Student: How does a binder grip a site that combines a strand edge, which needs hydrogen-bond partners, with oily side chains, which need shelter from water? My target is an acyl-CoA thioesterase from unclassified Acidobacteriota.

The target sequence: MPREHRLTRRVQFYETDVAGIVHFSWFFRYMEEAEHALWREAGLSIHPPDAEIGWPRVGAACEFHEALLFEQEFEVAIRITDITPRTISYACDMTQNGRRIATGTMKIACVRKSREGMRSIQIPADIAARFSS

The starting 87-residue minibinder: NKEPKKVVFKLYTKYIGGKKKWVAEVIFIKNEENLRMVIAFVPPSATYTVREDGEDYVVVVIFNTEEERDEYVQEVYLYDMLKKMAQ

Predicted starting complex, target first:
Amino acid sequence: MPREHRLTRRVQFYETDVAGIVHFSWFFRYMEEAEHALWREAGLSIHPPDAEIGWPRVGAACEFHEALLFEQEFEVAIRITDITPRTISYACDMTQNGRRIATGTMKIACVRKSREGMRSIQIPADIAARFSS
Amino acid sequence: NKEPKKVVFKLYTKYIGGKKKWVAEVIFIKNEENLRMVIAFVPPSATYTVREDGEDYVVVVIFNTEEERDEYVQEVYLYDMLKKMAQ
């Protein structure tokens, strides 16, 4: 039962800004890639076709320690820190050769999609069971 | 010796008066020069507040669009990173 996942990434040129460092927004995308990989490892897609249930990100945070440059390889480690009846929370560590590049957190909420928008609902038990230790 | 100060960005949305707004909270160790710069990057179209939380300043900035928020966050991020790289 996966509670964590680790992926390796290489910085692409289109991820960098005119200053030659990775644009801040890419760190949130790296964390999201790790999240999606964690869900796939659990045998789930976070956004299957025609899903009635959605998982909007309700908050994210990042603490930046060092810049990343074009061609640098780094790791993104994600772990589930909390599962409430309606939300899942994660912590992420982004490292290069043991040095901390950035740390982050993300929180998603379980909602039901409808014509009028999204309503908070409880996480289905079968989904919650996939992330049980 | 002196470690580069860390800056935390919390990003989320909320509704104000029925309109969706994009929020950035910028959290950093109290430093008056950094506070002045974080405020200086706020565009005229956004509003902000400042509070203290222990050893930190927390600047909450509210934007009308995600693009404006992301541009602001990038400016503060670059300021912080370039300052660290110059150390």

Tutor: Every structure and binding effect we discuss is a computational prediction, not a measurement. The binder's first strand pairs with the backbone of target Ala60, Cys62 and Phe64, while its second helix lies across target Ile21 and Phe24. Each mutant carries swaps in the binder and is compared with its parent, the best design so far, which we call the incumbent.

Student: Categorise Lys6Asn/Leu11Lys/Lys84Thr: affinity-enhancing, affinity-reducing or affinity-neutral.

Tutor: Strongly affinity-reducing, by prediction. In the start, Lys6 rests against target Glu63 and His65, Leu11 meets target Phe28, and Lys84 hydrogen-bonds to the backbone of target Phe64. The mutant cannot be placed reliably. A charge beside an aromatic patch may be costly, but the swaps' effects cannot be separated.

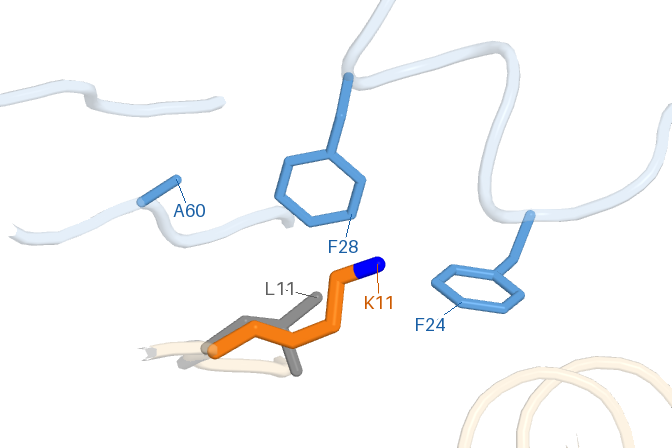
Leu11Lys overlaid on the incumbent's pose, with the old side chain gray, the new one orange, and target Phe24, Phe28 and Ala60 blue. Here and below, any dashes link polar atoms that lie close in one sampled model; some don't hold up in repeat predictions, and the text doesn't count them.

Student: I'm curious whether Lys6Arg/Gln74Asn/Met81Leu holds the target more firmly than the incumbent does.

Tutor: No, about as firmly in the model. On the helix, the shorter amide of Asn74 keeps the hydrogen bonds to target Asp17 and the backbone of target Phe24. Leu81 retains target Glu66 and Ala67 but loses target Ile21 and Phe64, while Arg6 only grazes target Glu63.

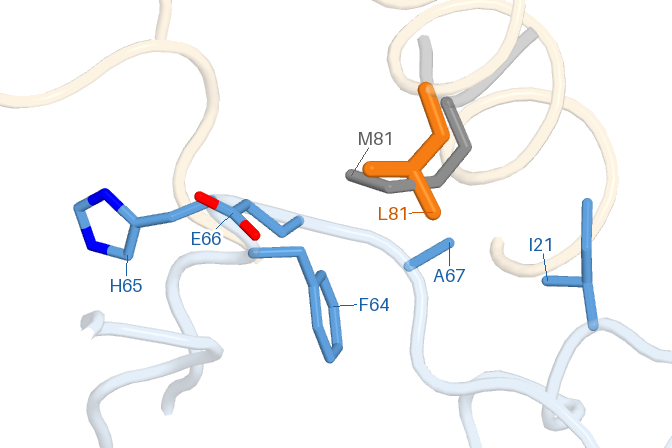
Met81Leu near target Ile21, Phe64, Glu66 and Ala67.

Student: I only have budget for mutants that improve binding. Does Val73Leu qualify?

Tutor: It qualifies; predicted binding goes up sharply, and this becomes the incumbent. Both side chains reach from the helix to target Phe24, but leucine is longer and probably fills the space beside the ring better. Binder Phe9 now meets that ring too, and Val7 settles against target Phe64, although Tyr77 loses its hydrogen bond to the backbone of target Val22.

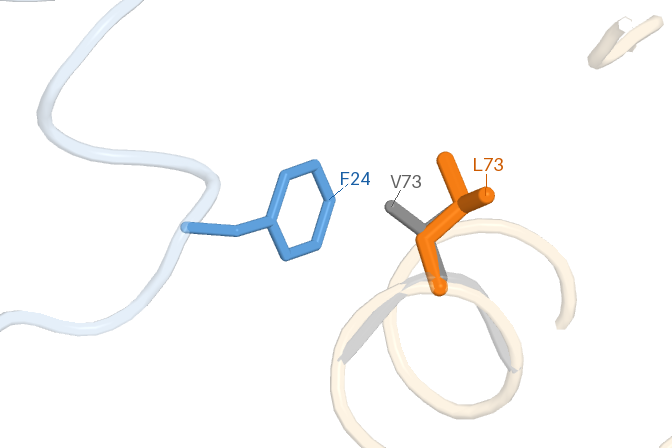
Val73Leu beside target Phe24.

Student: If we introduce Lys6Met/Val8Leu/Tyr12Arg, should we expect the binder to improve?

Tutor: No, expect no meaningful change. Along the strand, Met6 adds contact with target His65 and Leu8 with target Cys62, while Arg12, like the tyrosine, just brushes target Val58. Extra contact here seems to be worth little.

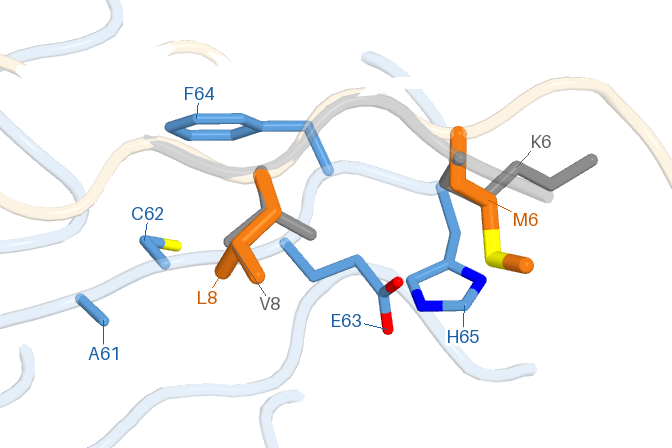
Lys6Met/Val8Leu along target Cys62, Glu63 and His65.

Student: Real talk, is Asp70Val/Tyr77Lys/Asp80Leu bad news for binding?

Tutor: Yes, predicted binding suffers badly, and no dependable arrangement emerges. In the incumbent's helix, Asp70 touches target Phe24, Asp80 has no lasting partner, and Tyr77 nestles among target Ile21, Phe24 and Phe64. Trading that ring for a charge in such oily surroundings is my main suspect.

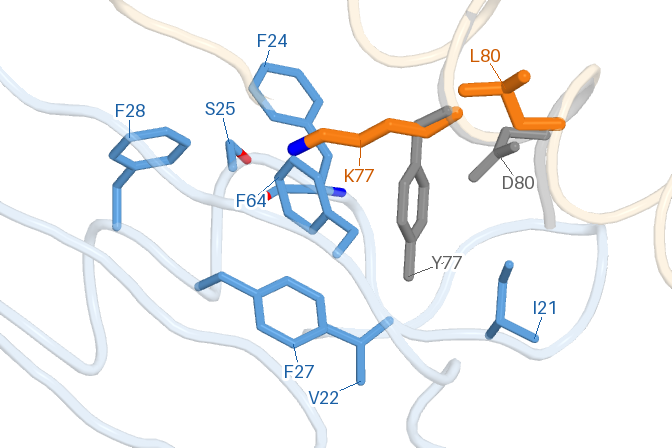
Tyr77Lys/Asp80Leu overlaid on the incumbent's pose, with target Ile21, Phe24 and Phe64.

Student: How would you categorise Lys6Arg alone?

Tutor: Affinity-neutral, as computed. Lysine already lies against target Glu63; arginine forms a salt bridge with it and reaches target His65, while binder Val7 loses its packing against target Phe64. Salt bridges often barely repay the cost of shedding water, which may apply here.

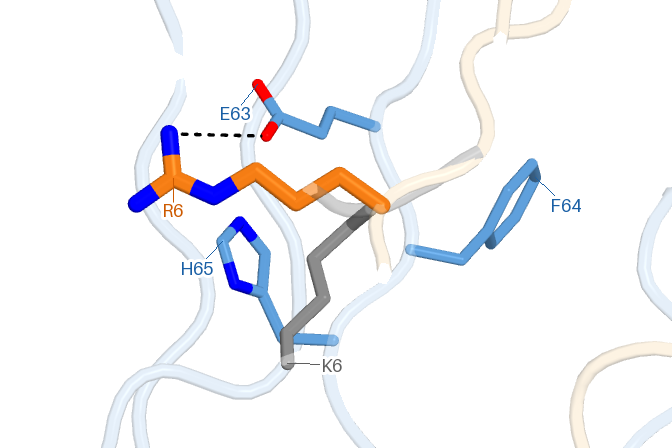
Lys6Arg near target Glu63, Phe64 and His65.

Student: Does Asp70Pro leave the target bound more firmly?

Tutor: No, just as firmly, by prediction. Proline keeps the contact with target Phe24, though binder Met81 slips off target Ile21. Proline often disrupts helices, but this position appears to accommodate it.

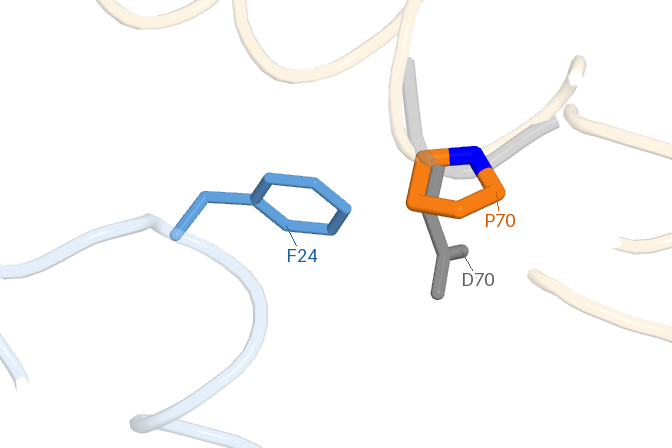
Asp70Pro beside target Phe24.

Student: Does Asp70Val/Leu73Ala/Leu78Arg earn a place in my budget?

Tutor: It doesn't; modelled binding goes down. Arg78 keeps leucine's contact with target Ile21 and adds a salt bridge to target Asp17. However, Val70 only skims target Phe24, and Ala73 offers that ring a mere methyl group. Thinner hydrophobic cover plausibly outweighs the new charge pair.

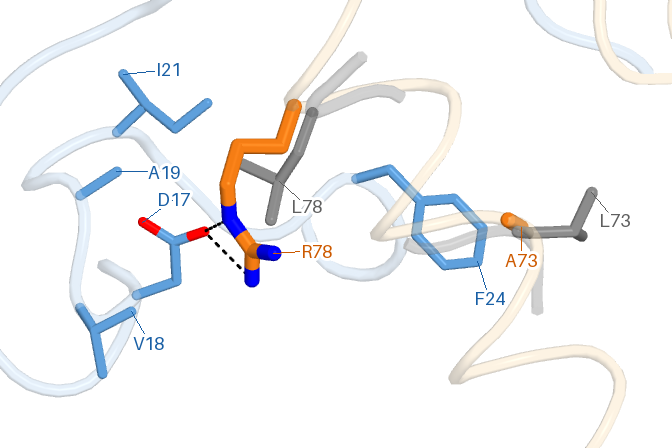
Leu73Ala/Leu78Arg with target Asp17, Ala19, Ile21 and Phe24.

Student: Should we expect an improvement from Phe9Trp/Leu11Tyr/Leu73Phe?

Tutor: No, expect a steep decline. Trp9 keeps its backbone bond to target Cys62 but loses target Phe24. Tyr11 still meets target Phe28 but loses the backbone bond to target Ala60, and Phe73 stays on target Phe24. Together, the bulkier side chains may overfill the interface.

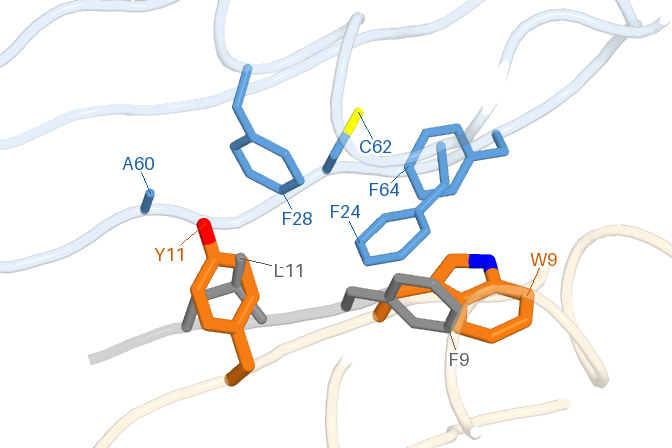
Phe9Trp/Leu11Tyr among target Phe24, Phe28, Ala60, Cys62 and Phe64.

Student: Is Glu75Lys bad news?

Tutor: No, the prediction is neutral news. Neither residue at this helix position consistently touches the target, which probably explains why reversing the charge matters so little.

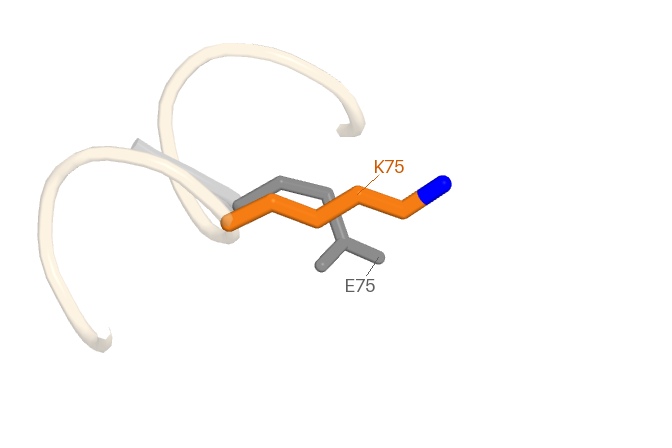
Glu75Lys, with no target residue near enough to draw.

Student: Categorise Glu52Arg/Asp70Val/Lys84Leu.

Tutor: Affinity-neutral in the model. Position 52, on the binder's third strand, makes no stable contact either way. Val70 loosens the touch on target Phe24, and Leu84 gives up the hydrogen bond to the backbone of target Phe64. Neither interaction looks essential, so Asp70Val probably does not drive the earlier declines.

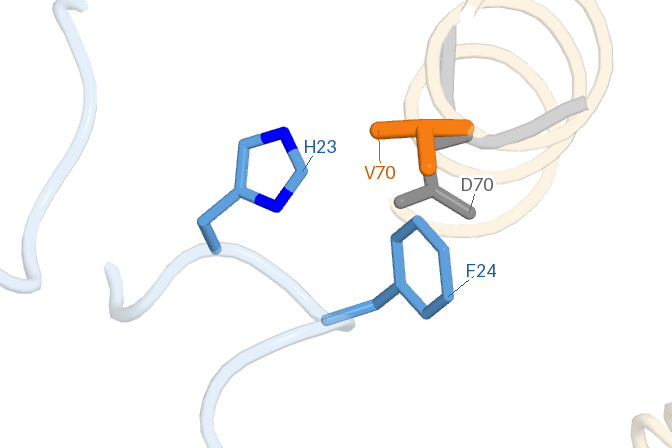
Asp70Val near target His23 and Phe24.

Student: I wonder whether Leu11His/Tyr12Trp/Tyr77Glu grips more firmly than the incumbent.

Tutor: No, far less firmly by prediction, with no trustworthy placement on the target. Tyr12 is peripheral, but Leu11 covers target Phe28, and Tyr77 covers target Ile21, Phe24 and Phe64. Polar histidine and charged glutamate probably suit those surfaces poorly, though neither is examined alone.

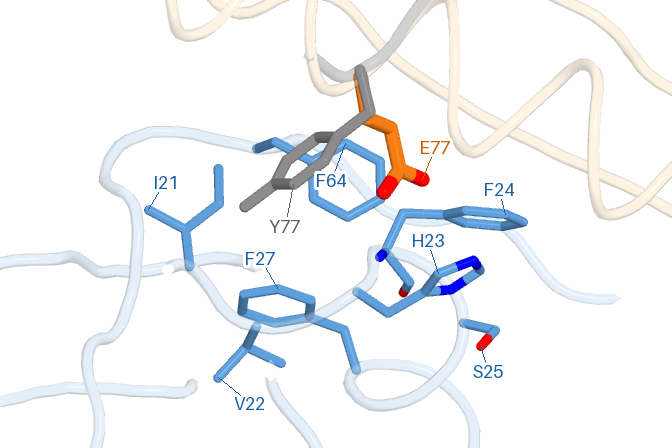
Tyr77Glu overlaid on the incumbent's pose near target Ile21, Phe24 and Phe64.

Student: Does Lys10Glu qualify as an improvement worth paying for?

Tutor: It doesn't; computed binding is flat. Either side chain leans from the strand onto target Ala61, which has no charge to favor one over the other. Binder Met85 gains contact with target Ile21 as Met81 loses it.

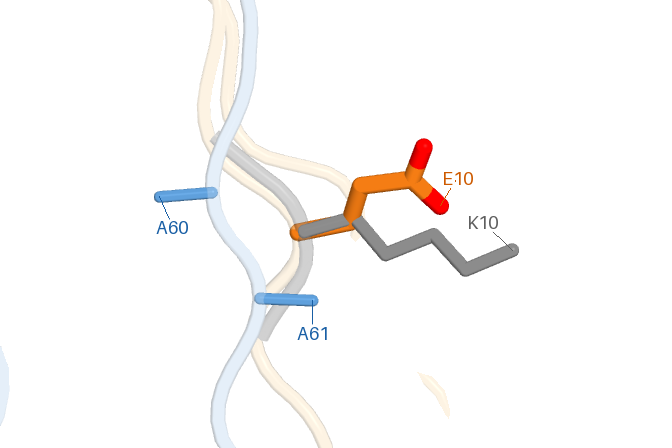
Lys10Glu beside target Ala60 and Ala61.

Student: If we introduce Lys5Phe/Val7Leu/Asp80Leu, should the binder improve?

Tutor: Yes, improvement is expected, and these swaps join Val73Leu in the incumbent. Leu7 keeps valine's backbone bond and packing with target Phe64, and Phe5, in a loop, lightly touches that residue where lysine has no regular partner. Position 80 still lacks steady contact. Binder Lys84 shifts its hydrogen bond to the backbone of target His65 and forms a salt bridge with target Glu66, while Met85 reaches target Ile21. Better cover around target Phe64 may help, but no single swap can take the credit.

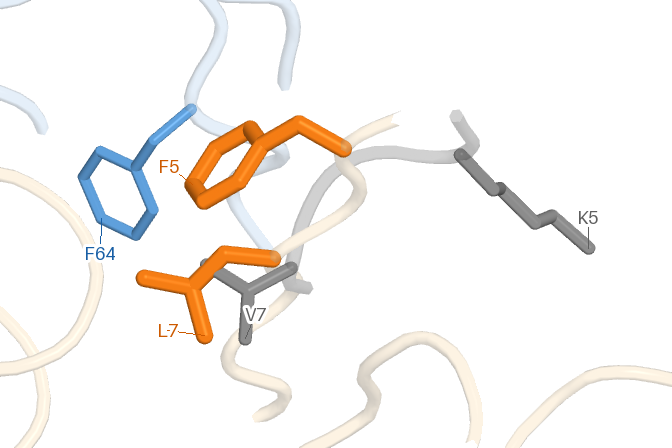
Lys5Phe/Val7Leu around target Phe64.

Student: Frankly, is Leu11Tyr/Leu73Met/Gln74Met bad news?

Tutor: Yes, modelled binding suffers greatly. Tyr11 keeps target Phe28 and, this time, the backbone bond to target Ala60, while Met73 remains on target Phe24. Met74 preserves glutamine's packing but loses its hydrogen bonds to target Asp17 and the backbone of target Phe24. Stranding those polar groups could be expensive, though Leu11Tyr also appears in an earlier steep decline.

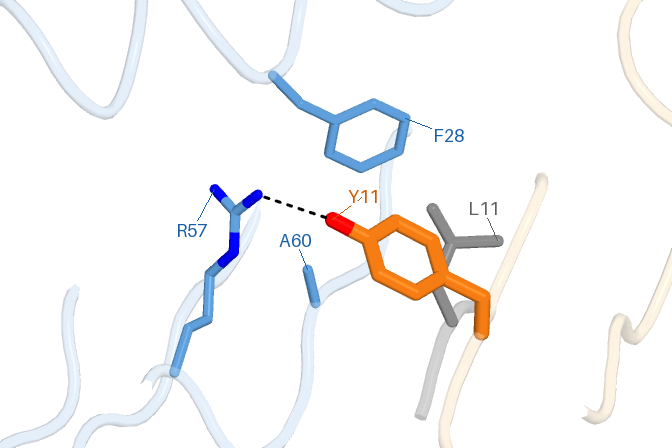
Leu11Tyr near target Phe28, Arg57 and Ala60.

Student: Which category fits Phe9Met/Gln74His/Tyr77Ile?

Tutor: Strongly affinity-reducing, as predicted. Met9 keeps the strand pairing but loses target Phe24. His74 hydrogen-bonds to target Asp17 and His23, yet also lets go of target Phe24, and Ile77 no longer reaches target Ile21. Binder Leu78 and Met81 leave that isoleucine too, so poorer cover of the hydrophobic patch is a likely cause.

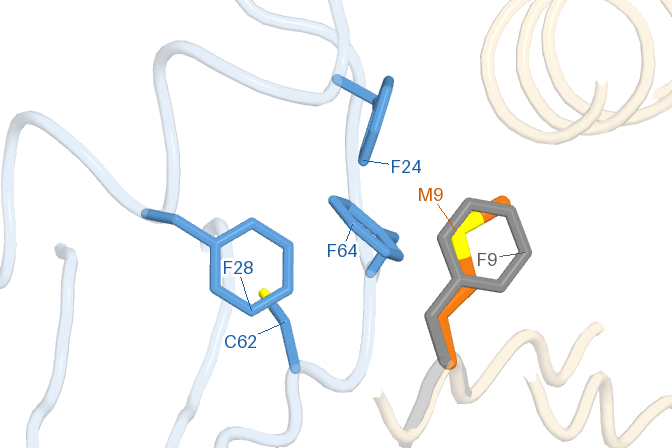
Phe9Met among target Phe24, Phe28, Cys62 and Phe64.

Student: Which design comes out best overall?

Tutor: The one carrying Lys5Phe/Val7Leu/Val73Leu/Asp80Leu. It is predicted to bind far better than the start, and its interface is modelled with confidence.

Its sequence: NKEPFKLVFKLYTKYIGGKKKWVAEVIFIKNEENLRMVIAFVPPSATYTVREDGEDYVVVVIFNTEEERDEYLQEVYLYLMLKKMAQ

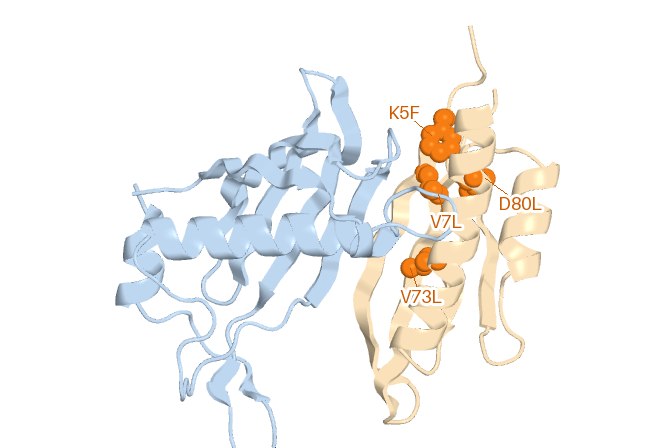
The final complex, with the target pale blue, the binder pale orange, and side chains that differ from the start as orange spheres.

Student: What does this target want from a binder?

Tutor: The predictions favor a paired strand backed by closely fitted hydrophobic side chains. Binder Leu7, Phe9 and Leu11 bond through their backbones to target Phe64, Cys62 and Ala60, while their side chains cover the target's phenylalanines. On the helix, the clearest preference is leucine over valine at position 73, against target Phe24. Combined swaps also point to an aromatic Tyr77 and an amide at position 74 that can bond to both target Asp17 and the backbone of target Phe24. Phe5, Leu7 and Leu80 are favored as a set.

Binder positions 6, 10, 70 and 75 accept the single swaps we discussed without predicted gain, even with a new salt bridge. The predictions argue against charged or strongly polar replacements at binder positions 11 and 77, shrinking 73, removing the hydrogen bonds at 74, and enlarging 9, 11 and 73 together, though each warning rests on mutants with several swaps.